# Side-chain replacements in a minibinder against a DUF4406 protein

The target was a DUF4406 domain-containing protein from Clostridiales bacterium.

Target sequence: MNADNLIVKLKQIQLGILPAESITEDVDPLIELLELLTIERISVPPAGENSVFIAGDISGHMDVLLRRNLDAENLLKRHGHKVLNPLTIIPEKTGWQPAMRICLQALIKNCSSIALYPDWNKSRDAQVQFLLASQLGYNVIRL

Starting minibinder: MARRRRRRGSAENRAENKALFKRWIELLDEGRADSEEFREVTEALMNSDLADVLEFFYEYFFQ

The predicted pose of the binder on its target:
């Protein structure tokens, strides 16, 4: 387990999803994961603790992906949501695994909901993001 | 009173969950994310122990 996992568990307890007694028996693995994940921290602009994460591809045709995520962000904001657009927090020249790590950290730390495109299940990246969000009990918003 | 999710023997559960995660990754890499097998494996992972799934995510994505 990791620092972001502990933060998420505390967040789930705060939201009433998990009972306070759900903190795991395996404290040492949590400490080890926390130390490993915090070593590679990259500054992530805060979007707010209750933001909606827009699931989807984090690499590929970036012009297309950015436009699609901008449209989704505007739609979500019109419905009163705070939004985390993961394409805006990935540094330039970032490989896929470090980029996904940044996105998953932001999903854990800054979000409580995940937004899914109609075709999300065809995206490897969205499947990764959704599995984690589902495990953490996030609200699902269909675009 | 909220019910805790019951844990079986952790070593056996972890081995089963790790096999599910490996299969899940294989199916994604093969482009079979819309298959029935993928749906079943994904649902099993969604119901698996949180600590196991996070450990597998760490091993695969954070190393």
């Amino acid at each position: 387990m990791n620092a972001d996992n502990l933060i998420v568990k505390l967040k789930q307890i705060q939201l009433g999803i998990l009972p306070a007694e759900s903190i795991t028996e395996d404290v040492d693995p949590l400490i080890e994961l926390l130390e490993l994940l915090t070593i590679e921290r990259i500054s992530v602009p805060p979007a707010g603790e209750n933001s909606v994460f827009i699931a989807g591809d984090i690499s590929g045709h970036m012009d297309v992906l950015l436009r699609r995520n901008l449209d989704a962000e505007n739609l979500l904001k019109r419905h009163g949501h705070k939004v985390l657009n993961p394409l805006t927090i990935i540094p330039e020249k970032t490989g896929w695994q470090p980029a996904m790590r940044i996105c998953l950290q932001a999903l854990i730390k800054n979000c409580s909901s995940i937004a899914l495109y109609p075709d999300w299940n065809k995206s490897r990246d969205a499947q990764v993001q959704f599995l984690l969000a589902s495990q953490l009990g996030y609200n699902v918003i269909r675009l | 009173m909220a019910r805790r999710r019951r844990r079986r023997g952790s070593a056996e559960n972890r081995a089963e969950n790790k096999a599910l995660f490996k299969r899940w990754i294989e199916l994604l890499d093969e482009g079979r994310a819309d298959s029935e097998e993928f749906r079943e494996v994904t649902e099993a992972l969604m119901n698996s122990d949180l600590a196991d799934v996070l450990e597998f995510f760490y091993e695969y994505f954070f190393q």

Every structure and binding outcome here was computed rather than measured.

## M46->S, L50->E and F61->V

With M46->S, L50->E and F61->V in the binder, the complex was predicted to be about as stable as before. The starting design had no reliable placement on the target. In the mutant, S46 grazed target L131 and Q135, E50 lay against Q135, and V61 met L104 and Q105, with a backbone hydrogen bond to the latter. These contacts brought no clear gain, so the start remained the template, the best design so far and the parent of the next mutant.

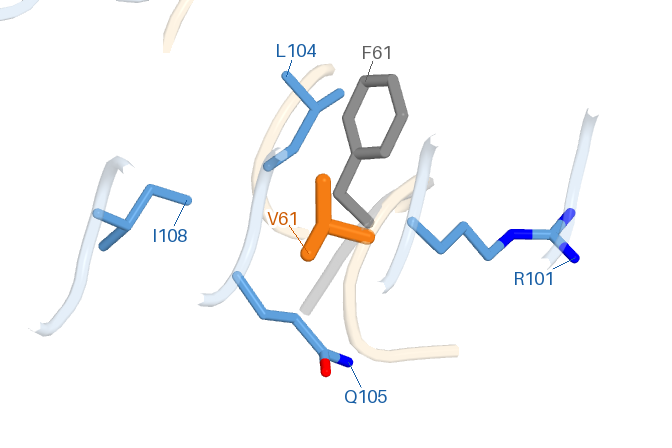
F61->V near target R101, L104, Q105 and I108, with the old binder overlaid on the new pose (old side chain gray, new orange, target blue). Each close-up shows one of several predicted models, with close polar atoms joined by dashes; the text counts only contacts that most of the models share.

## L45->Y, F61->I and F62->A

When L45->Y, F61->I and F62->A were introduced, predicted binding weakened. Helix 2 gained an aromatic ring while the binder's C-terminal end lost two. Neither template nor mutant could be docked with confidence, so contacts could not explain the decline.

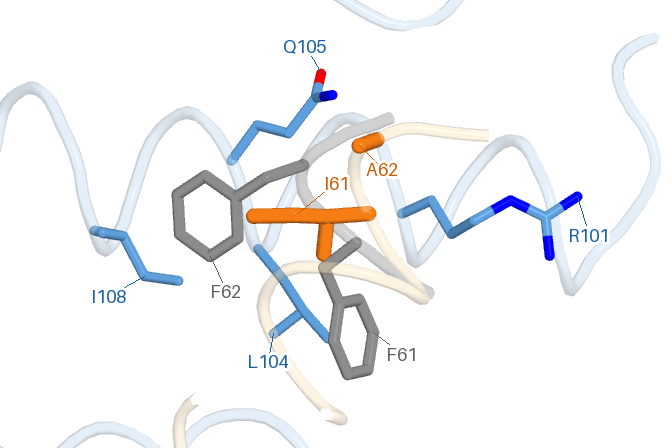
F61->I and F62->A near target R101, L104, Q105 and I108, with the old binder overlaid on the new pose.

## A33->Q, M46->L and L50->P

The next mutant carried A33->Q, M46->L and L50->P, and its predicted affinity improved greatly. A defined interface appeared. Q33, in a binder loop, hydrogen-bonded to the backbone of target K122 and rested against K122, S123, R124 and Q127. L46 in helix 2 made a hydrophobic contact with target L131, while P50 only brushed Q135.

The glutamine amide may have anchored the loop, and the rigid proline may have steadied the start of helix 3, but their contributions could not be separated from the leucine's. This mutant became the template.

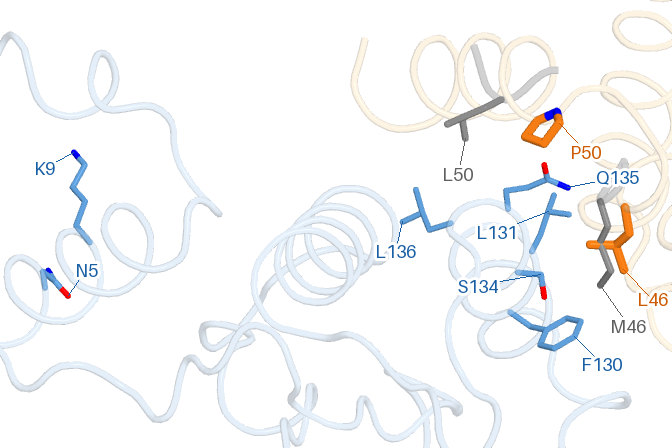
M46->L and L50->P, with target residues including F130, L131, S134, Q135 and L136.

## L46->F, V53->L and F62->L

Under L46->F, V53->L and F62->L, the modelled interface became much weaker. In the template, L46 had touched target L131, V53 had touched Q135, and F62 had spread across R101, L104, Q105 and I108. The mutant had no dependable binding mode. Larger side chains at 46 and 53 may have crowded the interface just as the smaller one at 62 covered less of it.

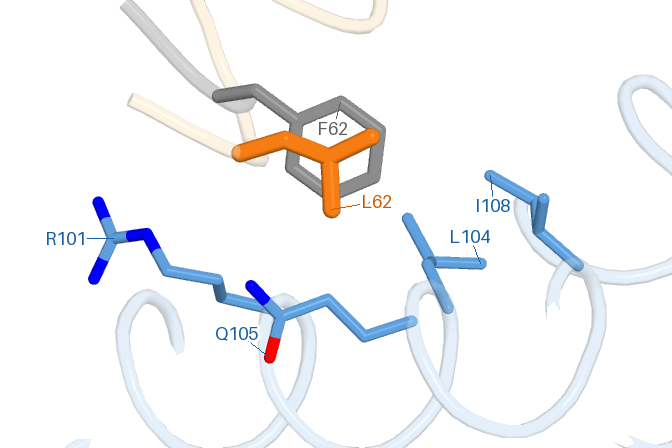
F62->L beside target R101, L104, Q105 and I108.

## F21->Y, L54->E and Y58->S

F21->Y, L54->E and Y58->S amounted to a large predicted impairment, and the binder's position became uncertain. F21 had only skimmed target L131 and Y58 had made no lasting contact, but L54 had leaned on Q135 and L136. A charged glutamate beside a target leucine was a plausible cause, although the other replacements could have disturbed the binder's fold.

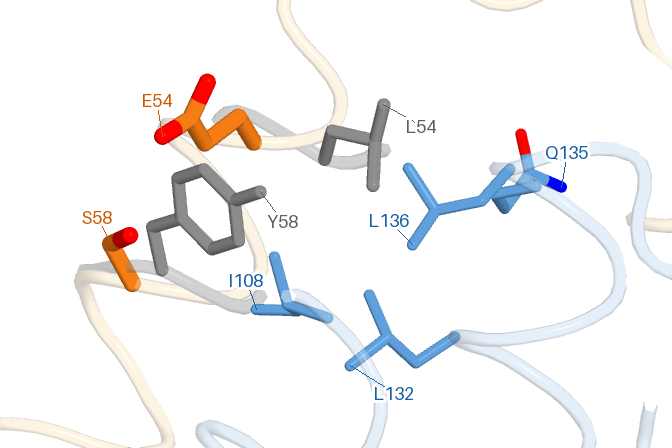
L54->E and Y58->S near target I108, L132, Q135 and L136, with the mutant overlaid on the template's pose.

## F21->L, L46->V and F62->L

Once the binder acquired F21->L, L46->V and F62->L, the complex was predicted to be less stable. L21 lost the light touch on target L131. V46 left L131 for S134 and formed a backbone hydrogen bond to Q135, while L62 kept R101 and L104 but no longer reached Q105 or I108.

Elsewhere, binder V53 gained L131 and Q63 gained a backbone hydrogen bond to R101, but L54 lost Q135. The new contacts apparently did not make up for what the smaller side chains gave away.

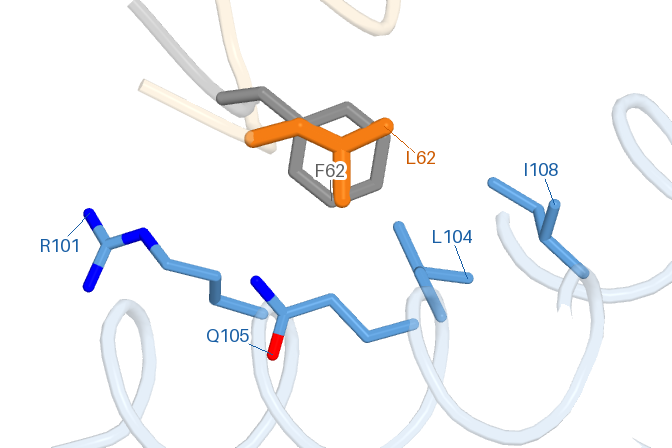
F62->L with target R101, L104, Q105 and I108.

## Q33->N, D34->I and F62->Q

Introducing Q33->N, D34->I and F62->Q sharply weakened predicted binding. The shorter N33 kept the hydrogen bond to the target's K122 backbone and added hydrogen bonds to Q127, but of the glutamine's snug contacts it retained only R124. I34 touched K122 as D34 had, though without a negative charge to complement the lysine. Polar Q62 merely grazed R101, giving up the broad patch under the phenylalanine. Binder L28 gained V128 and L54 lost Q135. Extra hydrogen bonds did not seem to compensate for lost packing.

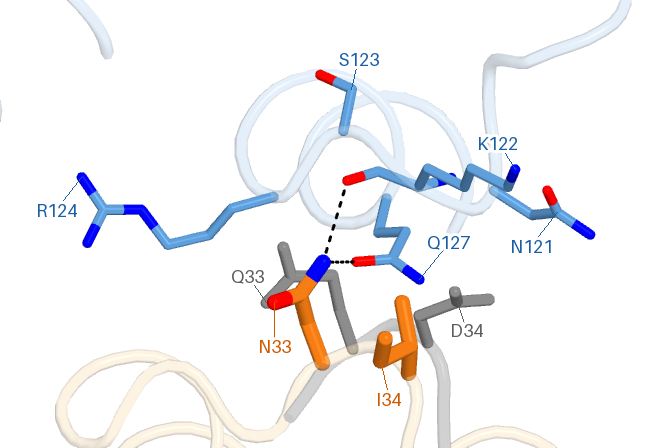
Q33->N and D34->I beside target N121, K122, S123, R124 and Q127.

## Q33->E, D34->E and F61->I

For Q33->E, D34->E and F61->I, predicted affinity worsened greatly, and no trustworthy complex emerged. Glutamate at 33 might look suited to target K122 and R124, but it lacks the amide hydrogen that glutamine probably donated to the K122 backbone. E34 lengthened another K122 neighbour. I61 removed a ring that had contacted target W96, L104 and V128, so either end of the interface could have been responsible.

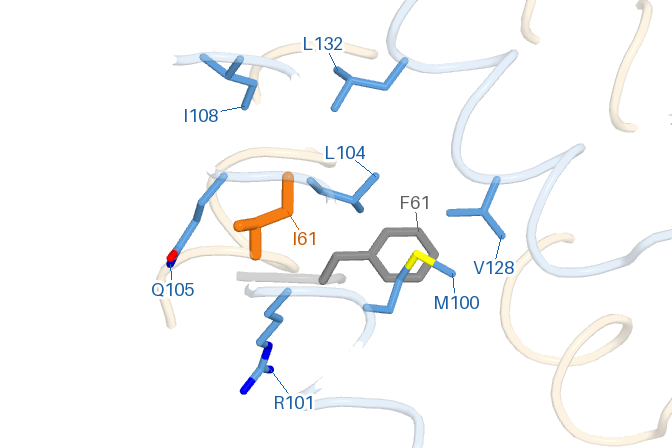
F61->I among target residues including M100, R101, L104, V128 and L132.

## L28->F, L46->I and F62->W

Under L28->F, L46->I and F62->W, the computed interface became far weaker and lost its defined geometry. L28 had rested on target R124, L46 on L131, and F62 on the stretch from R101 to I108. All three positions stayed hydrophobic, which suggested that size and branching mattered as well.

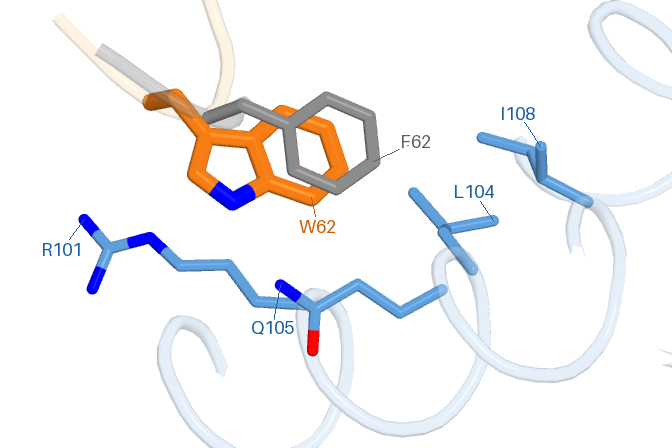
F62->W near target R101, L104, Q105 and I108.

## W24->Y, L46->I and F61->Y

W24->Y, L46->I and F61->Y together produced a severe predicted impairment. W24 in helix 1 had covered target Q127, V128 and L131, whereas the smaller Y24 lay only on L131 and hydrogen-bonded to the Q127 backbone. I46, like valine before it, traded L131 for S134 and a backbone hydrogen bond to Q135, hinting that beta-branched residues fitted differently here. Y61 kept W96 and V128 but lost L104 and the backbone hydrogen bond to R101. Each replacement thus surrendered a hydrophobic partner.

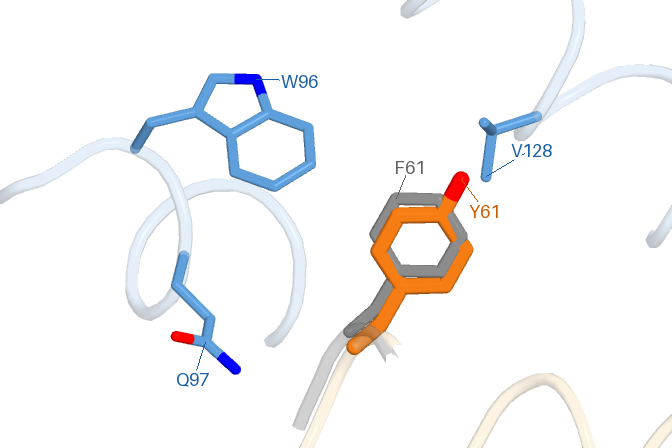
F61->Y near target W96, Q97 and V128, with the old binder overlaid on the new pose.

## W24->Y, Q33->E and L54->N

With W24->Y, Q33->E and L54->N, the complex was expected to be much less stable, and the binder could not be placed reliably. The mutant shrank the ring over target V128 and L131, removed the side-chain donor near K122, and put a polar amide where leucine had met L136. Any of these could have loosened the interface.

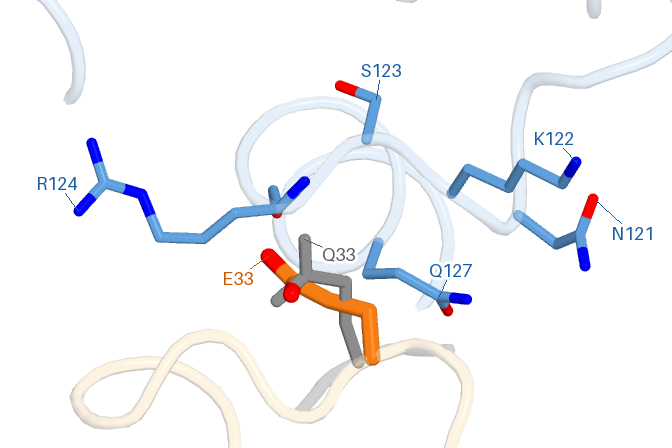
Q33->E near target N121, K122, S123, R124 and Q127, with the mutant overlaid on the template's pose.

## G9->S, L46->F and E59->Q

When G9->S, L46->F and E59->Q went in, predicted binding fell steeply and the docking became uncertain. G9 and E59 had made no consistent target contact, whereas L46 had sat against target L131. Suspicion therefore fell on a ring too bulky for position 46, as in the earlier L46->F mutant, though neither tested it alone.

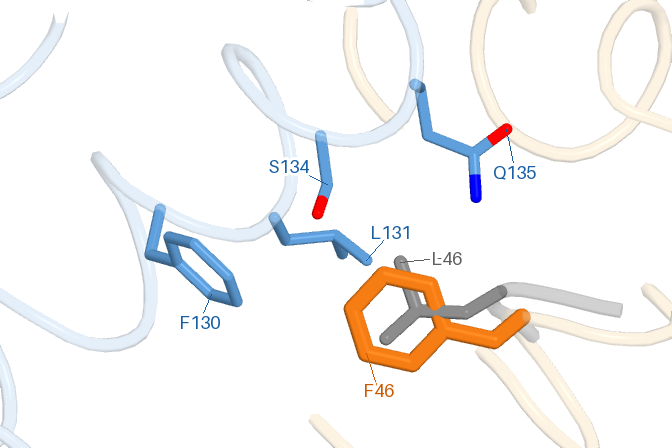
L46->F beside target F130, L131, S134 and Q135.

## L54->Y, F57->L and F62->L

A mutant with L54->Y, F57->L and F62->L had lower predicted affinity. Y54 kept target L136 and exchanged Q135 for L132. F57 in helix 3 had spanned L104, V128, L131 and L132, but L57 reached only the last two, and L62 lost I108. Binder V53 picked up L131, while L45 lost a backbone hydrogen bond to Q135. Leucine seemed too small to bridge the target's helices as F57 had.

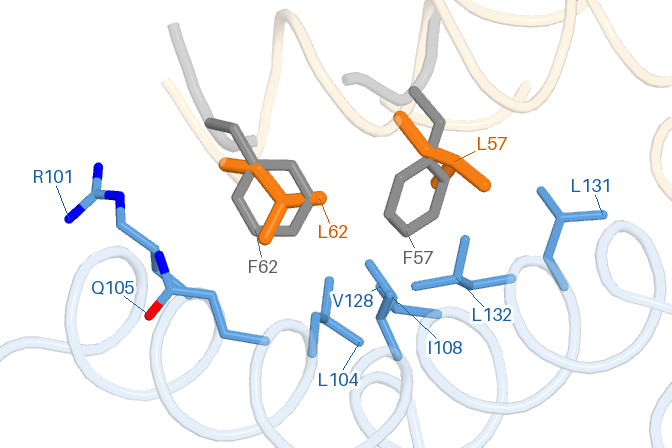
F57->L and F62->L with target residues including L104, I108, V128, L131 and L132.

## W24->V, L46->T and Y58->M

Under W24->V, L46->T and Y58->M, the predicted interface became much weaker, with no well-defined arrangement. Y58 had not held a target contact, but W24 and L46 had both pressed on target L131. Small valine and polar, beta-branched threonine probably left that leucine poorly covered.

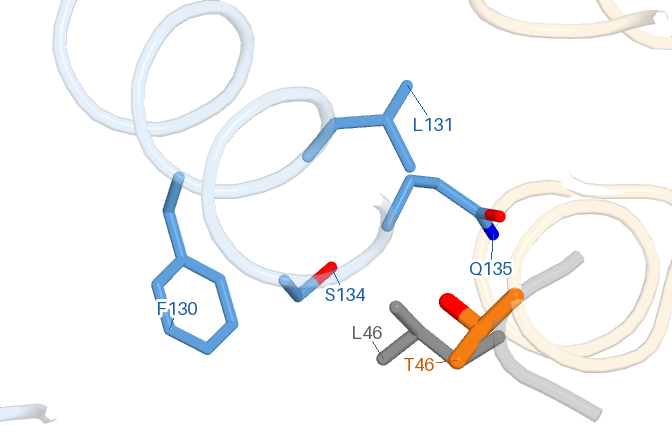
L46->T beside target F130, L131, S134 and Q135.

## R14->K, E55->Q and Y60->R

R14->K, E55->Q and Y60->R gave a predicted improvement. Positions 14 and 55 had no persistent target contact before or after. Y60 had none either, but R60 engaged target Q97 through both side-chain and backbone hydrogen bonds, and the binder settled into a different position. A long hydrogen-bond donor suits a glutamine partner, making R60 the likeliest contributor, although it was not tested alone. This mutant became the template, with Q33, L46 and P50 retained.

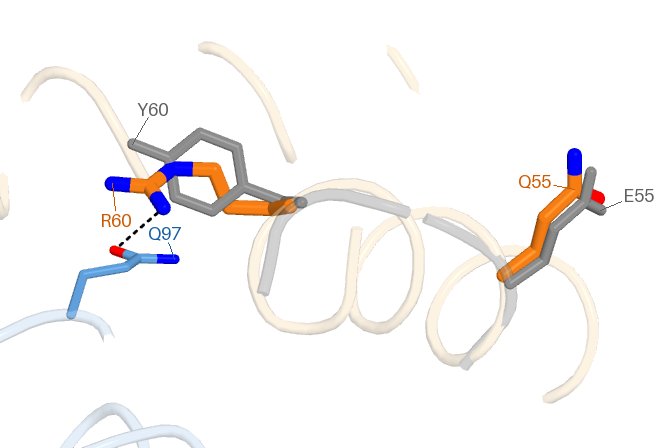
Y60->R and E55->Q, with target Q97.

## D34->P, F61->R and F62->I

After the binder acquired D34->P, F61->R and F62->I, the modelled complex was far less stable and its geometry unreliable. Proline removed the acidic neighbour of target K122 and may have bent the loop. Arginine brought a charge to where F61 had nestled among W96, L104 and V128, a probable mismatch, and isoleucine removed the ring lying on R101, L104 and Q105.

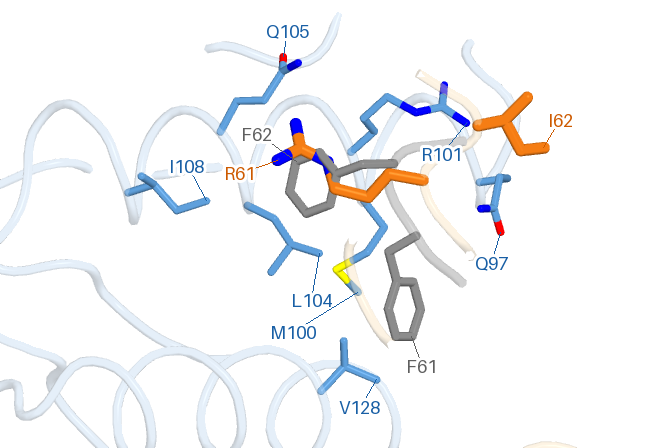
F61->R and F62->I near target residues including Q97, R101, L104 and V128, with the mutant overlaid on the template's pose.

## R7->G, R8->P and D49->N

With R7->G, R8->P and D49->N introduced, predicted binding weakened greatly. None of these loop positions held a regular target contact in either design, yet binder L46 lost target L131 and R60 lost its hydrogen bonds to Q97. The effect was presumably indirect, and the contacts did not reveal how it arose.

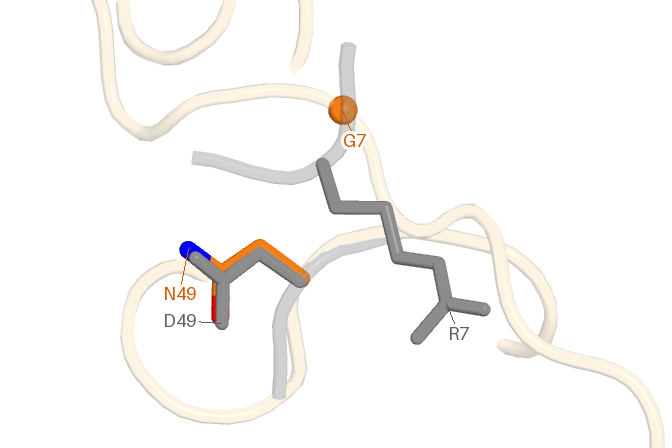
D49->N and R7->G, with the old binder overlaid on the new pose and no target residue close enough to draw.

## L45->Y, L54->M and R60->F

For L45->Y, L54->M and R60->F, predicted affinity dropped sharply. The binder moved on the target, with Y45 still touching target L131 and M54 keeping Q135 but exchanging L136 for L132. F60 lay against W96 and Q97 and kept the backbone hydrogen bond to Q97, but could not supply arginine's side-chain bond. Binder F61 also gained M100. The added nonpolar contacts apparently did not offset these losses.

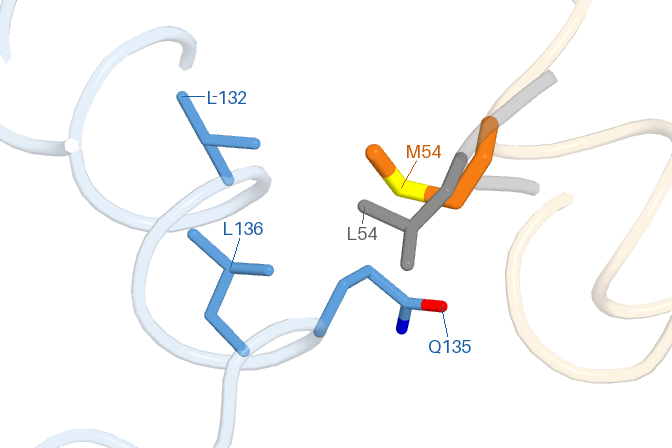
L54->M beside target L132, Q135 and L136.

## The resulting design and the target's preferences

The best design carried R14->K, A33->Q, M46->L, L50->P, E55->Q and Y60->R. It had a confidently modelled interface and was predicted to bind far better than the start.

Final minibinder: MARRRRRRGSAENKAENKALFKRWIELLDEGRQDSEEFREVTEALLNSDPADVLQFFYERFFQ

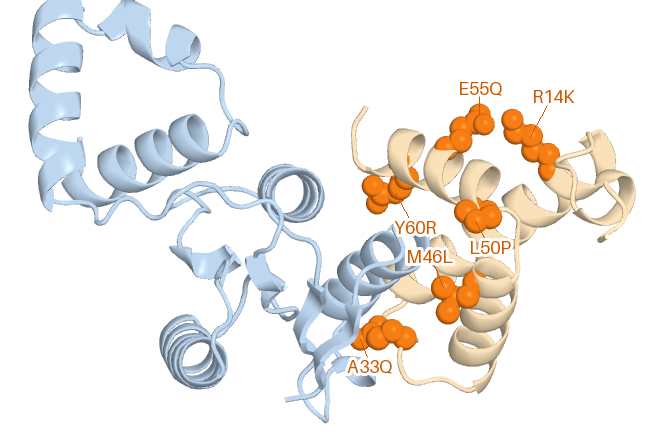
The whole final complex, with the target pale blue, the binder pale orange and the side chains that differ from the start as orange spheres.

Because replacements always came in groups, the preferences at single positions remained inferences. The predictions favored broad hydrophobic coverage of the target's helices, with binder W24 over V128 and L131, F57 bridging L104, V128, L131 and L132, F61 against W96, L104 and V128, and F62 along R101, L104 and Q105. Aliphatic side chains completed the patch, with L45 and L46 on L131, V53 on Q135, L54 on Q135 and L136, and L28 on R124.

At the edges, the predictions favored hydrogen-bond donors with enough reach, namely Q33 for the target's K122 backbone and R60 for Q97. Binder D34 lay beside K122 and F38 beside Q127.

They argued against shrinking the interface aromatics or making them more polar, placing rings or beta-branched residues at 46, putting polar residues at 54, and shortening Q33 or making it acidic. Even loops away from the target could not be assumed free to change.